# Reshaping an antibody interface on a Natranaeroarchaeum glutaredoxin

A phenylalanine, set within the Cys-Pro-Phe-Cys motif at the start of a helix, was the landmark of this site on a glutaredoxin from Natranaeroarchaeum. The binder was an antibody Fv, comprising the variable domains of a heavy chain (HC) and a light chain (LC). Every structure, and every gain, loss or tie described here, was computed rather than measured.

Target sequence: MSDPSITVYRLQACPFCERVIRTLDDLDLDYRSRFVEPMHSDRNVVKRVSGKRSVPALVDERTGVTMSESANIVEYLEGMYGGDT

Starting binder: VH: QVQLVQSGAEVKKPGSSVKVSCKVSGGSFSYYIYNWVRQAPGQGLEWMGRIIPISGTANYAQKFQGRVTITADESTSTAYMELSSLRSEDTAVYYCARQDDDYTLDIWGQGTMVTVSS VL: DIQMTQSPSSLSASVGDRVTITCQASQDIDDDLNWYQHKPGKAPNLLISDASKLKTGVPSRFSGSGSGTHFTFTISSLQPEDIATYYCQHNDFDYPITFGQGTKLEIK

Here is the predicted structure of the unmutated complex.
Amino acid sequence: MSDPSITVYRLQACPFCERVIRTLDDLDLDYRSRFVEPMHSDRNVVKRVSGKRSVPALVDERTGVTMSESANIVEYLEGMYGGDT
Amino acid sequence: QVQLVQSGAEVKKPGSSVKVSCKVSGGSFSYYIYNWVRQAPGQGLEWMGRIIPISGTANYAQKFQGRVTITADESTSTAYMELSSLRSEDTAVYYCARQDDDYTLDIWGQGTMVTVSS
Amino acid sequence: DIQMTQSPSSLSASVGDRVTITCQASQDIDDDLNWYQHKPGKAPNLLISDASKLKTGVPSRFSGSGSGTHFTFTISSLQPEDIATYYCQHNDFDYPITFGQGTKLEIK
């Protein structure tokens, strides 16, 4: 499996991004990271994808979901991919 | 309910230092950013700097560079701001505020009055 | 650093008046601008995020608009309890946050 269906737009050392990455790891999910520009005004790719320059942003190609805000993303991942845990 | 509870008021002499604490209760500490904002009498809100506890990284407003140190202690869920070489102009109410990833400061401490007088 | 310039610095208006405060950023900040109300003796209170998103529980007479470098905050019908100083604020993870200098609002 070389092409994960989940992509996370993120910035290095971002605590909100780390929250999402930790959840993906805990759920044993494959994902691709796409690192954004440090300067907020330069983050045109994530703006085009999610409608906002904020990170983290998640794209799940399997479900068609695109979303922002780490708390929402964690809830989504646990609801969609969380088992009976 | 998340609350930010700050240490009590301080009276200081010029040239000394002050360290204000900001304890987080009722929620997670580590995955947020903690900011320090002050307001001198008759003045506006002034951002001083921030701490990112999970990395230990702090950033400071240029005006305070060299005089301010912002730290976090994850074991006590407490952020700290220390301002040195105090002047009368540093008399202000000092606030800590939590930042979530919606880029707002939505939860604030009650404020700590620091008075610098001869 | 991004500079935030508010106008006016102070304002007197009557109960029921429409009040408008503006904020200008020194560079394009998209819609990443917040509005706070600050009353004496209290911590600042977030009213509006992302230029126009009203925080839950904030009265609907408050509104915001704009993007890029020009932003507007409006109170559609001023109430006595709206006496405060109002601040715009830009916040970015990797950019120092800045507040406007504030607009002191008084009732005449």

Binder residues carry the prefix HC or LC, and unprefixed residues belong to the target. Numbering runs sequentially along each chain and follows no antibody scheme.

In the starting model, the first and second HC loops covered the helix bearing P15, F16, E18, R19 and R22, while the third reached F16, S54, E69 and S70. The LC met L11, C14, P15 and the stretch from P38 to R53. Each variant was built on the current lead, the best design up to that point, and compared with it.

## LC D30T

LC D30, in the first LC loop, formed salt bridges with K47 and R53. With LC D30T, the predicted association of the binder with the target improved, and the variant became the current lead.

The threonine packed against S41. Elsewhere, HC Y31 gained packing on R22 and HC D102 approached the like-charged E69, while the contact of HC Y103 with S54 and the salt bridge from LC D94 to R43 disappeared. These changes did not readily explain the gain. Exposed salt bridges often contribute little, however, because water solvates the separated charges well.

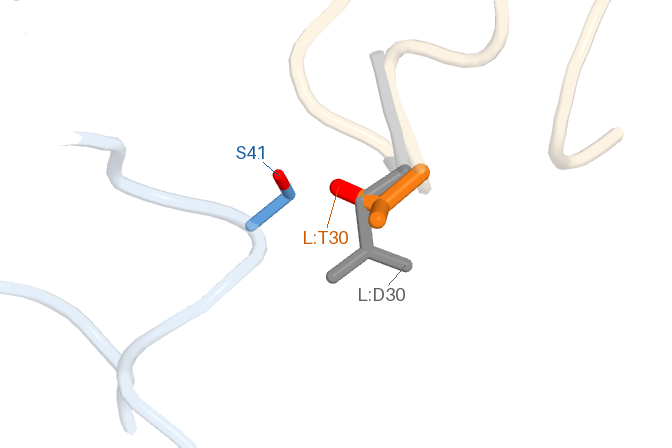
LC D30T beside target S41, with the old binder laid onto the new pose, the old side chain in gray, the new one in orange and the target in blue. Here and below, any dashes link polar atoms that lie close in one sampled model; the text follows the consensus of the predictions, so the two can differ.

## LC D92Y

LC D92, in the third LC loop, packed against H40 and hydrogen-bonded to its backbone. When LC D92Y was applied, computed binding went down, and the mutation was discarded.

The tyrosine only grazed M39, H40 and S41, and the hydrogen bond was gone. Packing was also lost between LC F93 and L11, LC Y95 and M39, and HC Y31 and R22. The ring was probably too large to sit close to the target backbone without disturbing its neighbors.

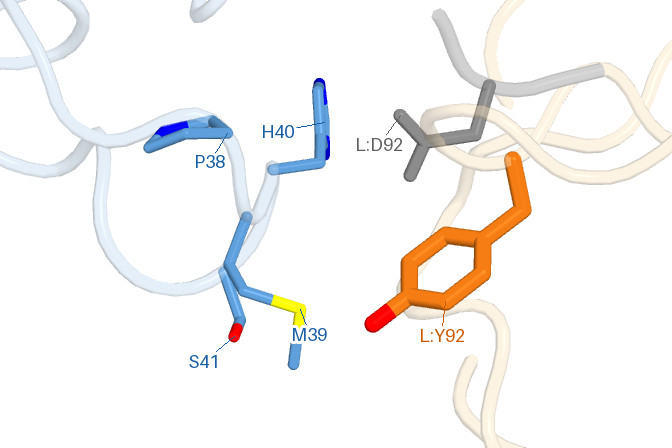
LC D92Y with target P38, M39, H40 and S41.

## HC Y31L/I52V

HC Y31, in the first HC loop, lay against E18, R19 and R22 and hydrogen-bonded to R22. HC I52, in the second, packed on P15. HC Y31L/I52V greatly weakened predicted binding and was dropped.

No reliable pose emerged. Leucine lacks the ring and hydroxyl of tyrosine, and valine has less reach than isoleucine, so either mutation could have loosened the hold on the helix.

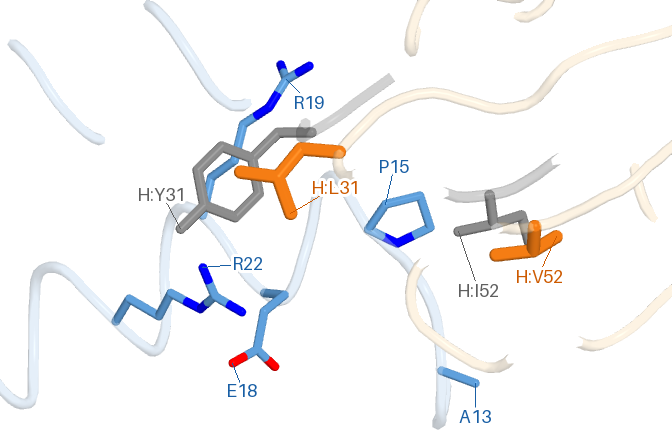
HC Y31L/I52V with target A13, P15, E18, R19 and R22.

## HC I33F

HC I33 rested on P15 and F16. When introduced into the lead, HC I33F severely impaired modelled binding, and isoleucine was retained.

The variant could not be placed on the target with confidence. Since both side chains are hydrophobic, shape was the likelier problem: a rigid aromatic ring may not have fitted where the branched side chain had nestled.

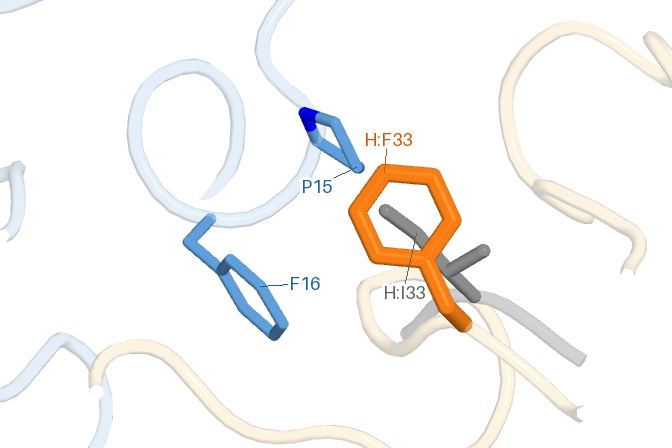
HC I33F with target P15 and F16.

## HC D100L/D101V

In the third HC loop, HC D100 merely brushed F16, whereas HC D101 packed on it and hydrogen-bonded to both the side chain and backbone of S70. Set against the current lead, HC D100L/D101V was predicted to be a much weaker binder and was rejected.

The pose was uncertain. Greasy side chains might seem suitable beside F16, but valine cannot reproduce the bonds to S70. That loss was a plausible cause, although the leucine may also have contributed.

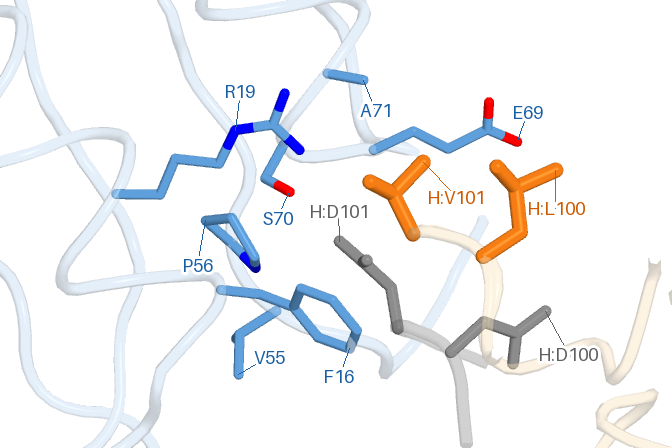
HC D100L/D101V with target F16, R19, V55, P56, E69, S70 and A71.

## HC Y31A and LC D92W

This variant replaced the tyrosine spanning E18, R19 and R22, together with the aspartate bonded to the H40 backbone. Its estimated affinity was far lower than that of the lead, and neither mutation was kept.

No dependable model of the complex resulted. Alanine removed most of the side chain at HC 31, while tryptophan added bulk at LC 92, where tyrosine had already fared poorly. Their separate effects were unknown.

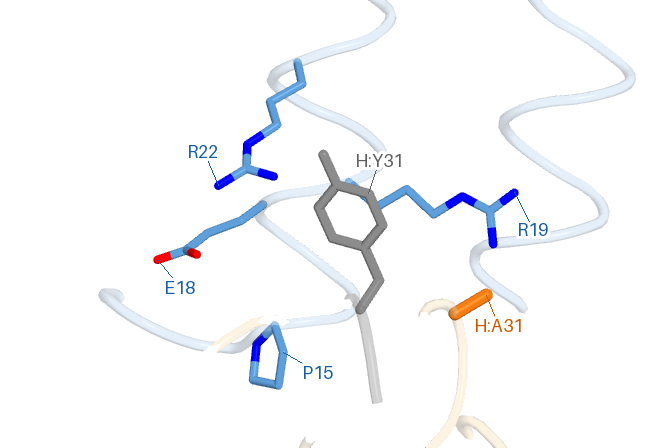
HC Y31A with target P15, E18, R19 and R22.

## HC D101Y

Here the aspartate that touched F16 and bonded to S70 was changed alone. With HC D101Y, the computed association deteriorated sharply, and the lead stood.

Although the pose was too doubtful to interpret, the single mutation showed that this position was sensitive in its own right. Any stacking that tyrosine could offer F16 apparently failed to compensate for its bulk or for the missing carboxylate.

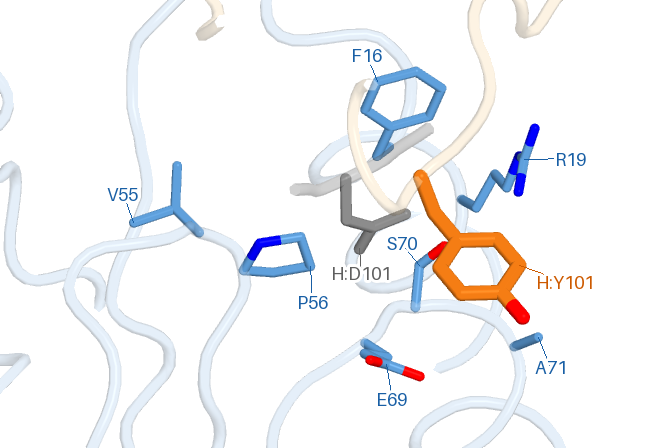
HC D101Y with target F16, R19, V55, P56, E69, S70 and A71.

## HC D101G and LC Y95S

HC D101, the partner of F16 and S70, was changed along with LC Y95, which packed on M39 from the third LC loop. When both mutations were applied, predicted binding fell, and they were set aside.

Again there was no trustworthy pose. Neither mutation added bulk, so missing interactions were a likelier cause than crowding, though the loss could not be assigned to either site.

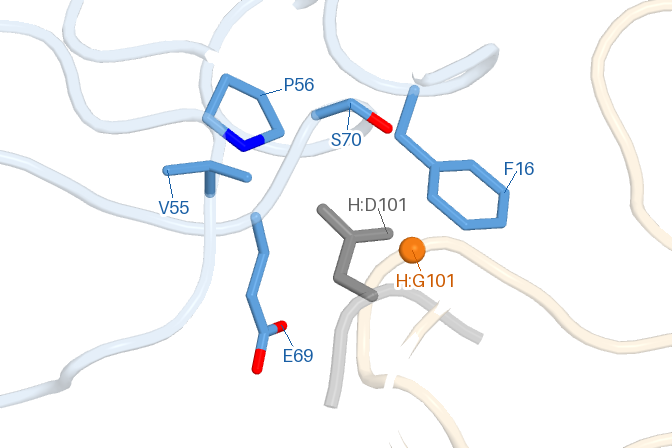
HC D101G with target F16, V55, P56, E69 and S70.

## HC D101E and LC D32H

HC D101 held F16 and S70, while LC D32, in the first LC loop, packed against H40 and hydrogen-bonded to it. HC D101E with LC D32H improved predicted binding, and both mutations entered the current lead.

The glutamate preserved the hydrogen bonds to S70 and the packing on F16, and also packed against E69 despite their like charges. LC H32 lay against H40 without the former hydrogen bond. Framework residue LC I2 reached M39, while HC Y31 lost its packing on R22. Keeping a carboxylate probably explained why this change at HC 101 was tolerated, but the gain belonged to the pair.

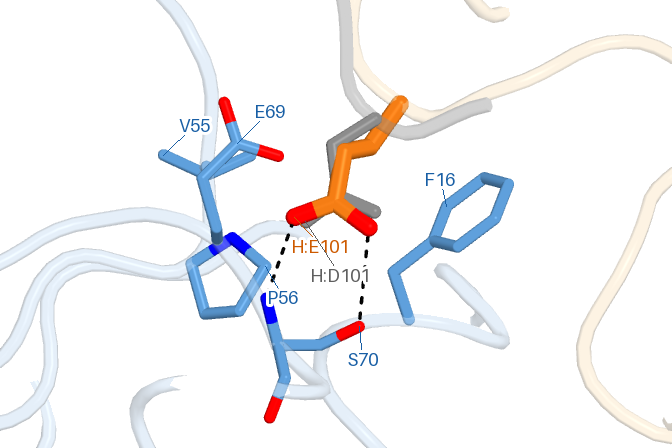
HC D101E with target F16, V55, P56, E69 and S70.

## HC D100Y/E101R

HC D100 had only a glancing contact with F16, and HC E101 bonded to S70 beside the acidic E69. Introduced together, HC D100Y/E101R strongly impaired computed binding and went no further.

No credible pose was found. Arginine might have been expected to pair with E69, but it cannot accept hydrogen bonds as a carboxylate does. The result was consistent with S70 mattering more than the nearby charge, although the added tyrosine clouded that inference.

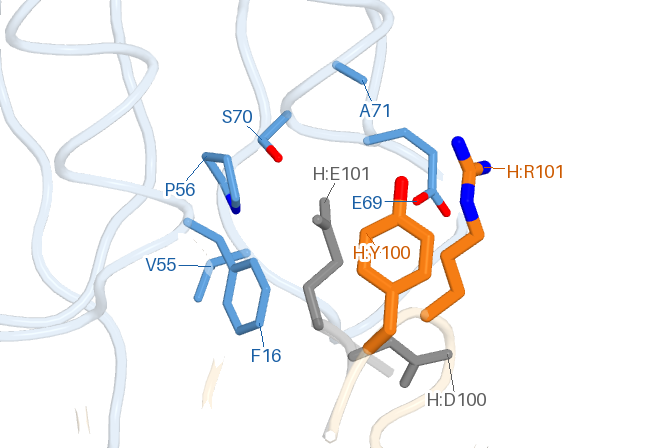
HC D100Y/E101R laid onto the earlier design's pose, with target F16, V55, P56, E69, S70 and A71.

## HC D102A and LC T30V

HC D102 hydrogen-bonded to S54 and sat near the like-charged E69, while LC T30 packed on S41. The variant carrying HC D102A and LC T30V was modelled as a roughly equivalent binder, so the lead was unchanged.

The alanine made no stable contact. The valine, close to threonine in shape, still packed on S41, and the backbone of LC D28 gained a hydrogen bond to that serine. The threonine hydroxyl thus seemed dispensable, and at HC 102 relief from repulsion may have offset the lost bond.

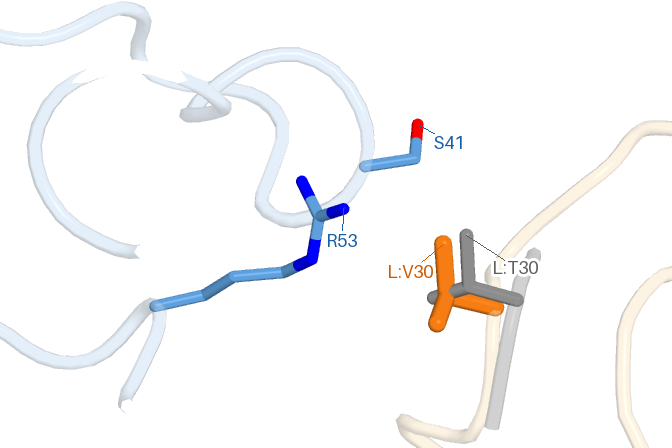
LC T30V with target S41 and R53.

## HC S28D and LC D92K

HC S28, in the first HC loop, had no persistent target contact. LC D92 packed on M39 and H40 and bonded to the H40 backbone. With HC S28D and LC D92K, estimated affinity was lower, and both were discarded.

HC D28 formed a salt bridge with R19. LC K92 packed on M39 and S41 and bonded to H40 backbone to backbone. HC Y31 regained packing on R22, and LC H32 added contacts with H40 and S41, but LC I2, LC T30 and LC F93 lost their packing on M39, S41 and L11, respectively. The long lysine may have unsettled the LC interface by more than the new salt bridge could repay.

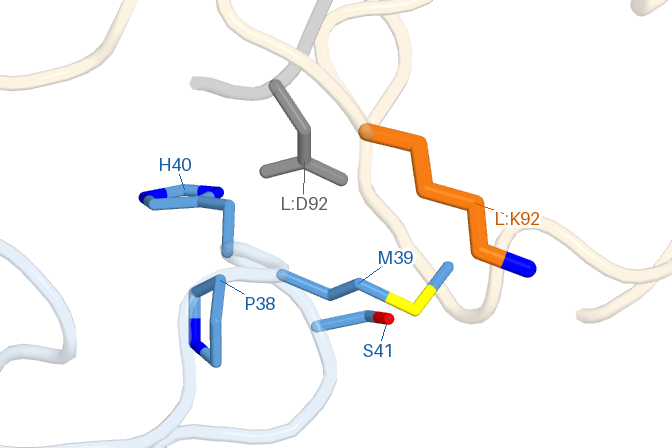
LC D92K with target P38, M39, H40 and S41.

## HC Y32I/Y103W

HC Y32 packed on F16, while HC Y103, in the third HC loop, lightly touched L11 and R43. With HC Y32I/Y103W, the modelled association deteriorated, and the lead was retained.

The isoleucine only skimmed P15 and F16, the tryptophan found no steady partner, and HC I54 lost its packing on P15. Thinner coverage of P15 and F16 was a likely cause, though neither mutation was tested alone.

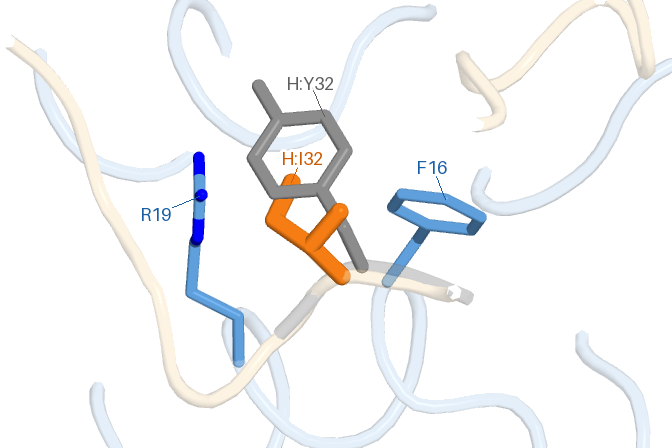
HC Y32I with target F16 and R19.

## LC Q27M/D92W

LC Q27, in the first LC loop, grazed M39, and LC D92 lay against M39 and H40, bonded to the latter's backbone. When LC Q27M/D92W was applied, predicted binding dropped steeply, and the variant was rejected.

The methionine made no lasting contact, and the tryptophan packed on S41 in place of the aspartate's partners. HC I33 lost P15 and LC I2 lost M39. New hydrogen bonds from HC Y32 to R19 and LC H32 to H40, and relief of the charge clash between HC E101 and E69, did not compensate. Bulk at LC 92 again appeared the probable fault.

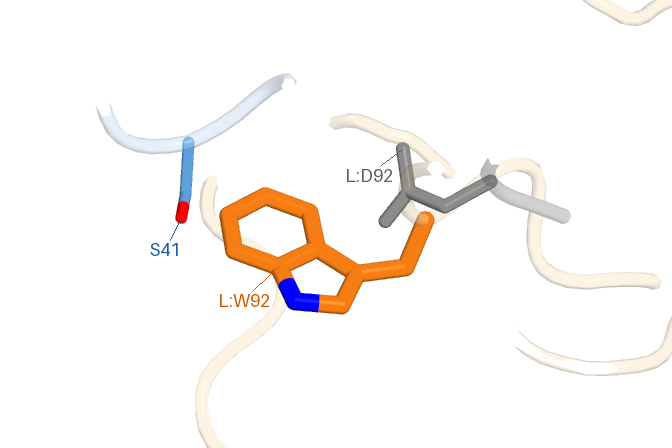
LC D92W beside target S41, with the old binder laid onto the new pose.

## HC Y103E and LC D92S

HC Y103 made only faint contact with L11 and R43, while LC D92 engaged M39 and H40. HC Y103E with LC D92S improved computed binding, and the variant became the current lead.

The glutamate formed a salt bridge with R43. The serine kept the packing on M39 and the hydrogen bond to the H40 backbone, suggesting that a small polar group could serve there without a charge. Either mutation, or both, could have supplied the gain.

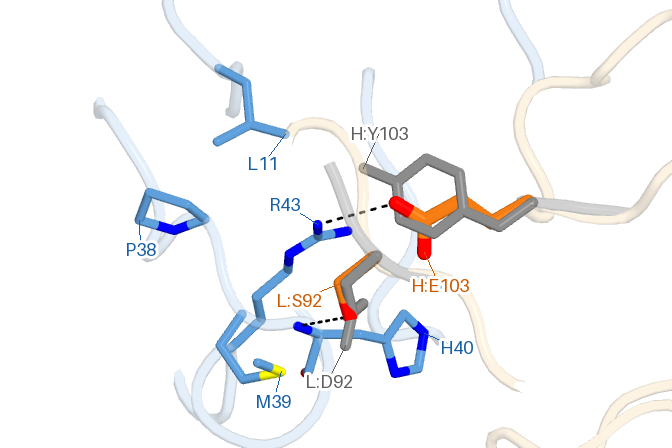
HC Y103E and LC D92S with target L11, P38, M39, H40 and R43.

## HC E103H and LC F93Y

HC E103 paired with R43, and LC F93, in the third LC loop, packed on L11 and C14. Introducing HC E103H and LC F93Y markedly impaired predicted binding, and neither was carried forward.

The histidine packed on H40 with no salt bridge, and the tyrosine lay against P38 and M39 instead of L11 and C14. HC D102 gained a hydrogen bond to S54, but LC S92 lost its bond to H40, LC I2 lost M39 and LC Y95 lost P38. Both the missing charge and a hydroxyl ill suited to a nonpolar patch were plausible causes.

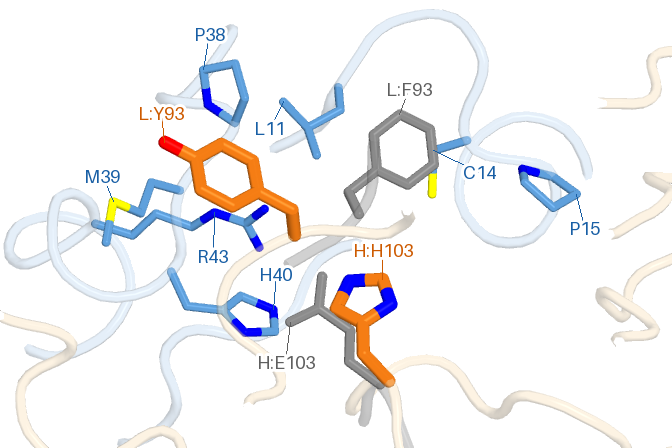
HC E103H and LC F93Y with target L11, C14, P15, P38, M39, H40 and R43.

## HC Y31V/D102G

HC Y31 packed on E18 and R19 and hydrogen-bonded to R22. In this lead, HC D102 formed a salt bridge with K52 while remaining near E69. Compared with the lead, HC Y31V/D102G was predicted to be a weaker binder and was not adopted.

The valine touched F16 and R19 but neither E18 nor R22, and the glycine made no stable contact. LC S92 gave up M39 and H40 for a bond to the P38 backbone, while LC D28 gained a backbone bond to S41 and LC T30 reached R53. Alanine had been tolerated at HC 102 in an earlier lead, which cast suspicion on the loss of tyrosine, although glycine could also have loosened the loop.

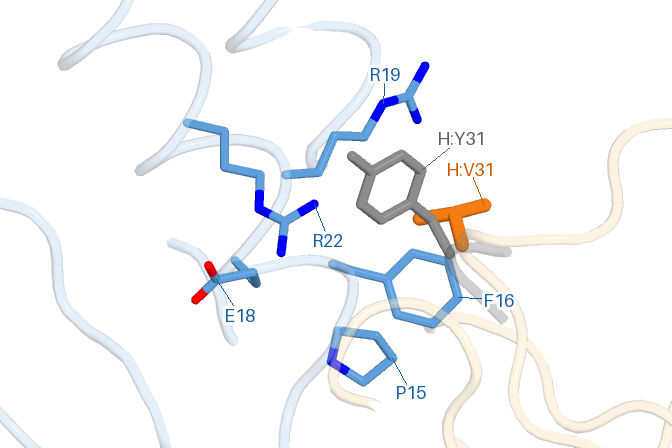
HC Y31V with target P15, F16, E18, R19 and R22.

## What the target wanted from a binder

The best design combined HC D101E/Y103E with LC D30T/D32H/D92S. It was predicted to bind far better than the starting antibody, and its interface was modelled with confidence.

Final binder: VH: QVQLVQSGAEVKKPGSSVKVSCKVSGGSFSYYIYNWVRQAPGQGLEWMGRIIPISGTANYAQKFQGRVTITADESTSTAYMELSSLRSEDTAVYYCARQDEDETLDIWGQGTMVTVSS VL: DIQMTQSPSSLSASVGDRVTITCQASQDITDHLNWYQHKPGKAPNLLISDASKLKTGVPSRFSGSGSGTHFTFTISSLQPEDIATYYCQHNSFDYPITFGQGTKLEIK

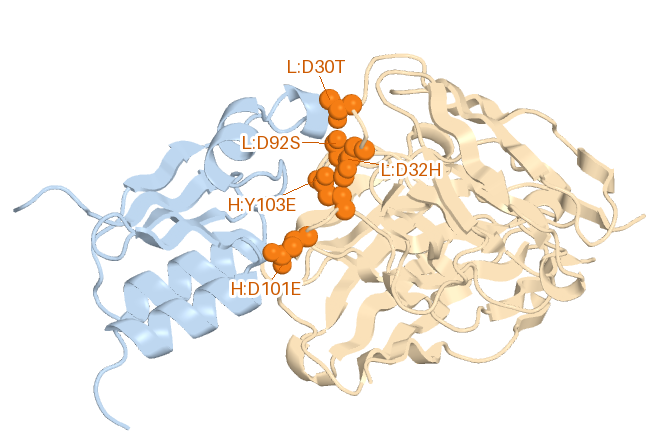
The final complex, with the target in pale blue, the binder in pale orange and the side chains that differ from the start as orange spheres.

The predictions favored close nonpolar packing around P15 and F16, supplied by HC Y32, HC I33, HC I52 and HC I54, with HC Y31 reaching along the helix to R22. They favored a carboxylate at HC 101 to bond with S70, even beside E69, and the best design placed another at HC 103, facing R43.

On the LC side, they favored a small polar residue at LC 92 against the H40 backbone and a compact neutral one at LC 30 against S41. LC H32 met H40, LC F93 covered L11 and C14, and LC Y95 covered P38 and M39. Support for several of these choices came only from paired mutations.

The predictions disfavored phenylalanine at HC 33, long or aromatic side chains at LC 92, and every tested variant lacking the tyrosine at HC 31 or the acid at HC 101. Salt bridges alone were a poor guide: preserving the shape of the fit and the hydrogen bonds to the target backbone appeared to matter more.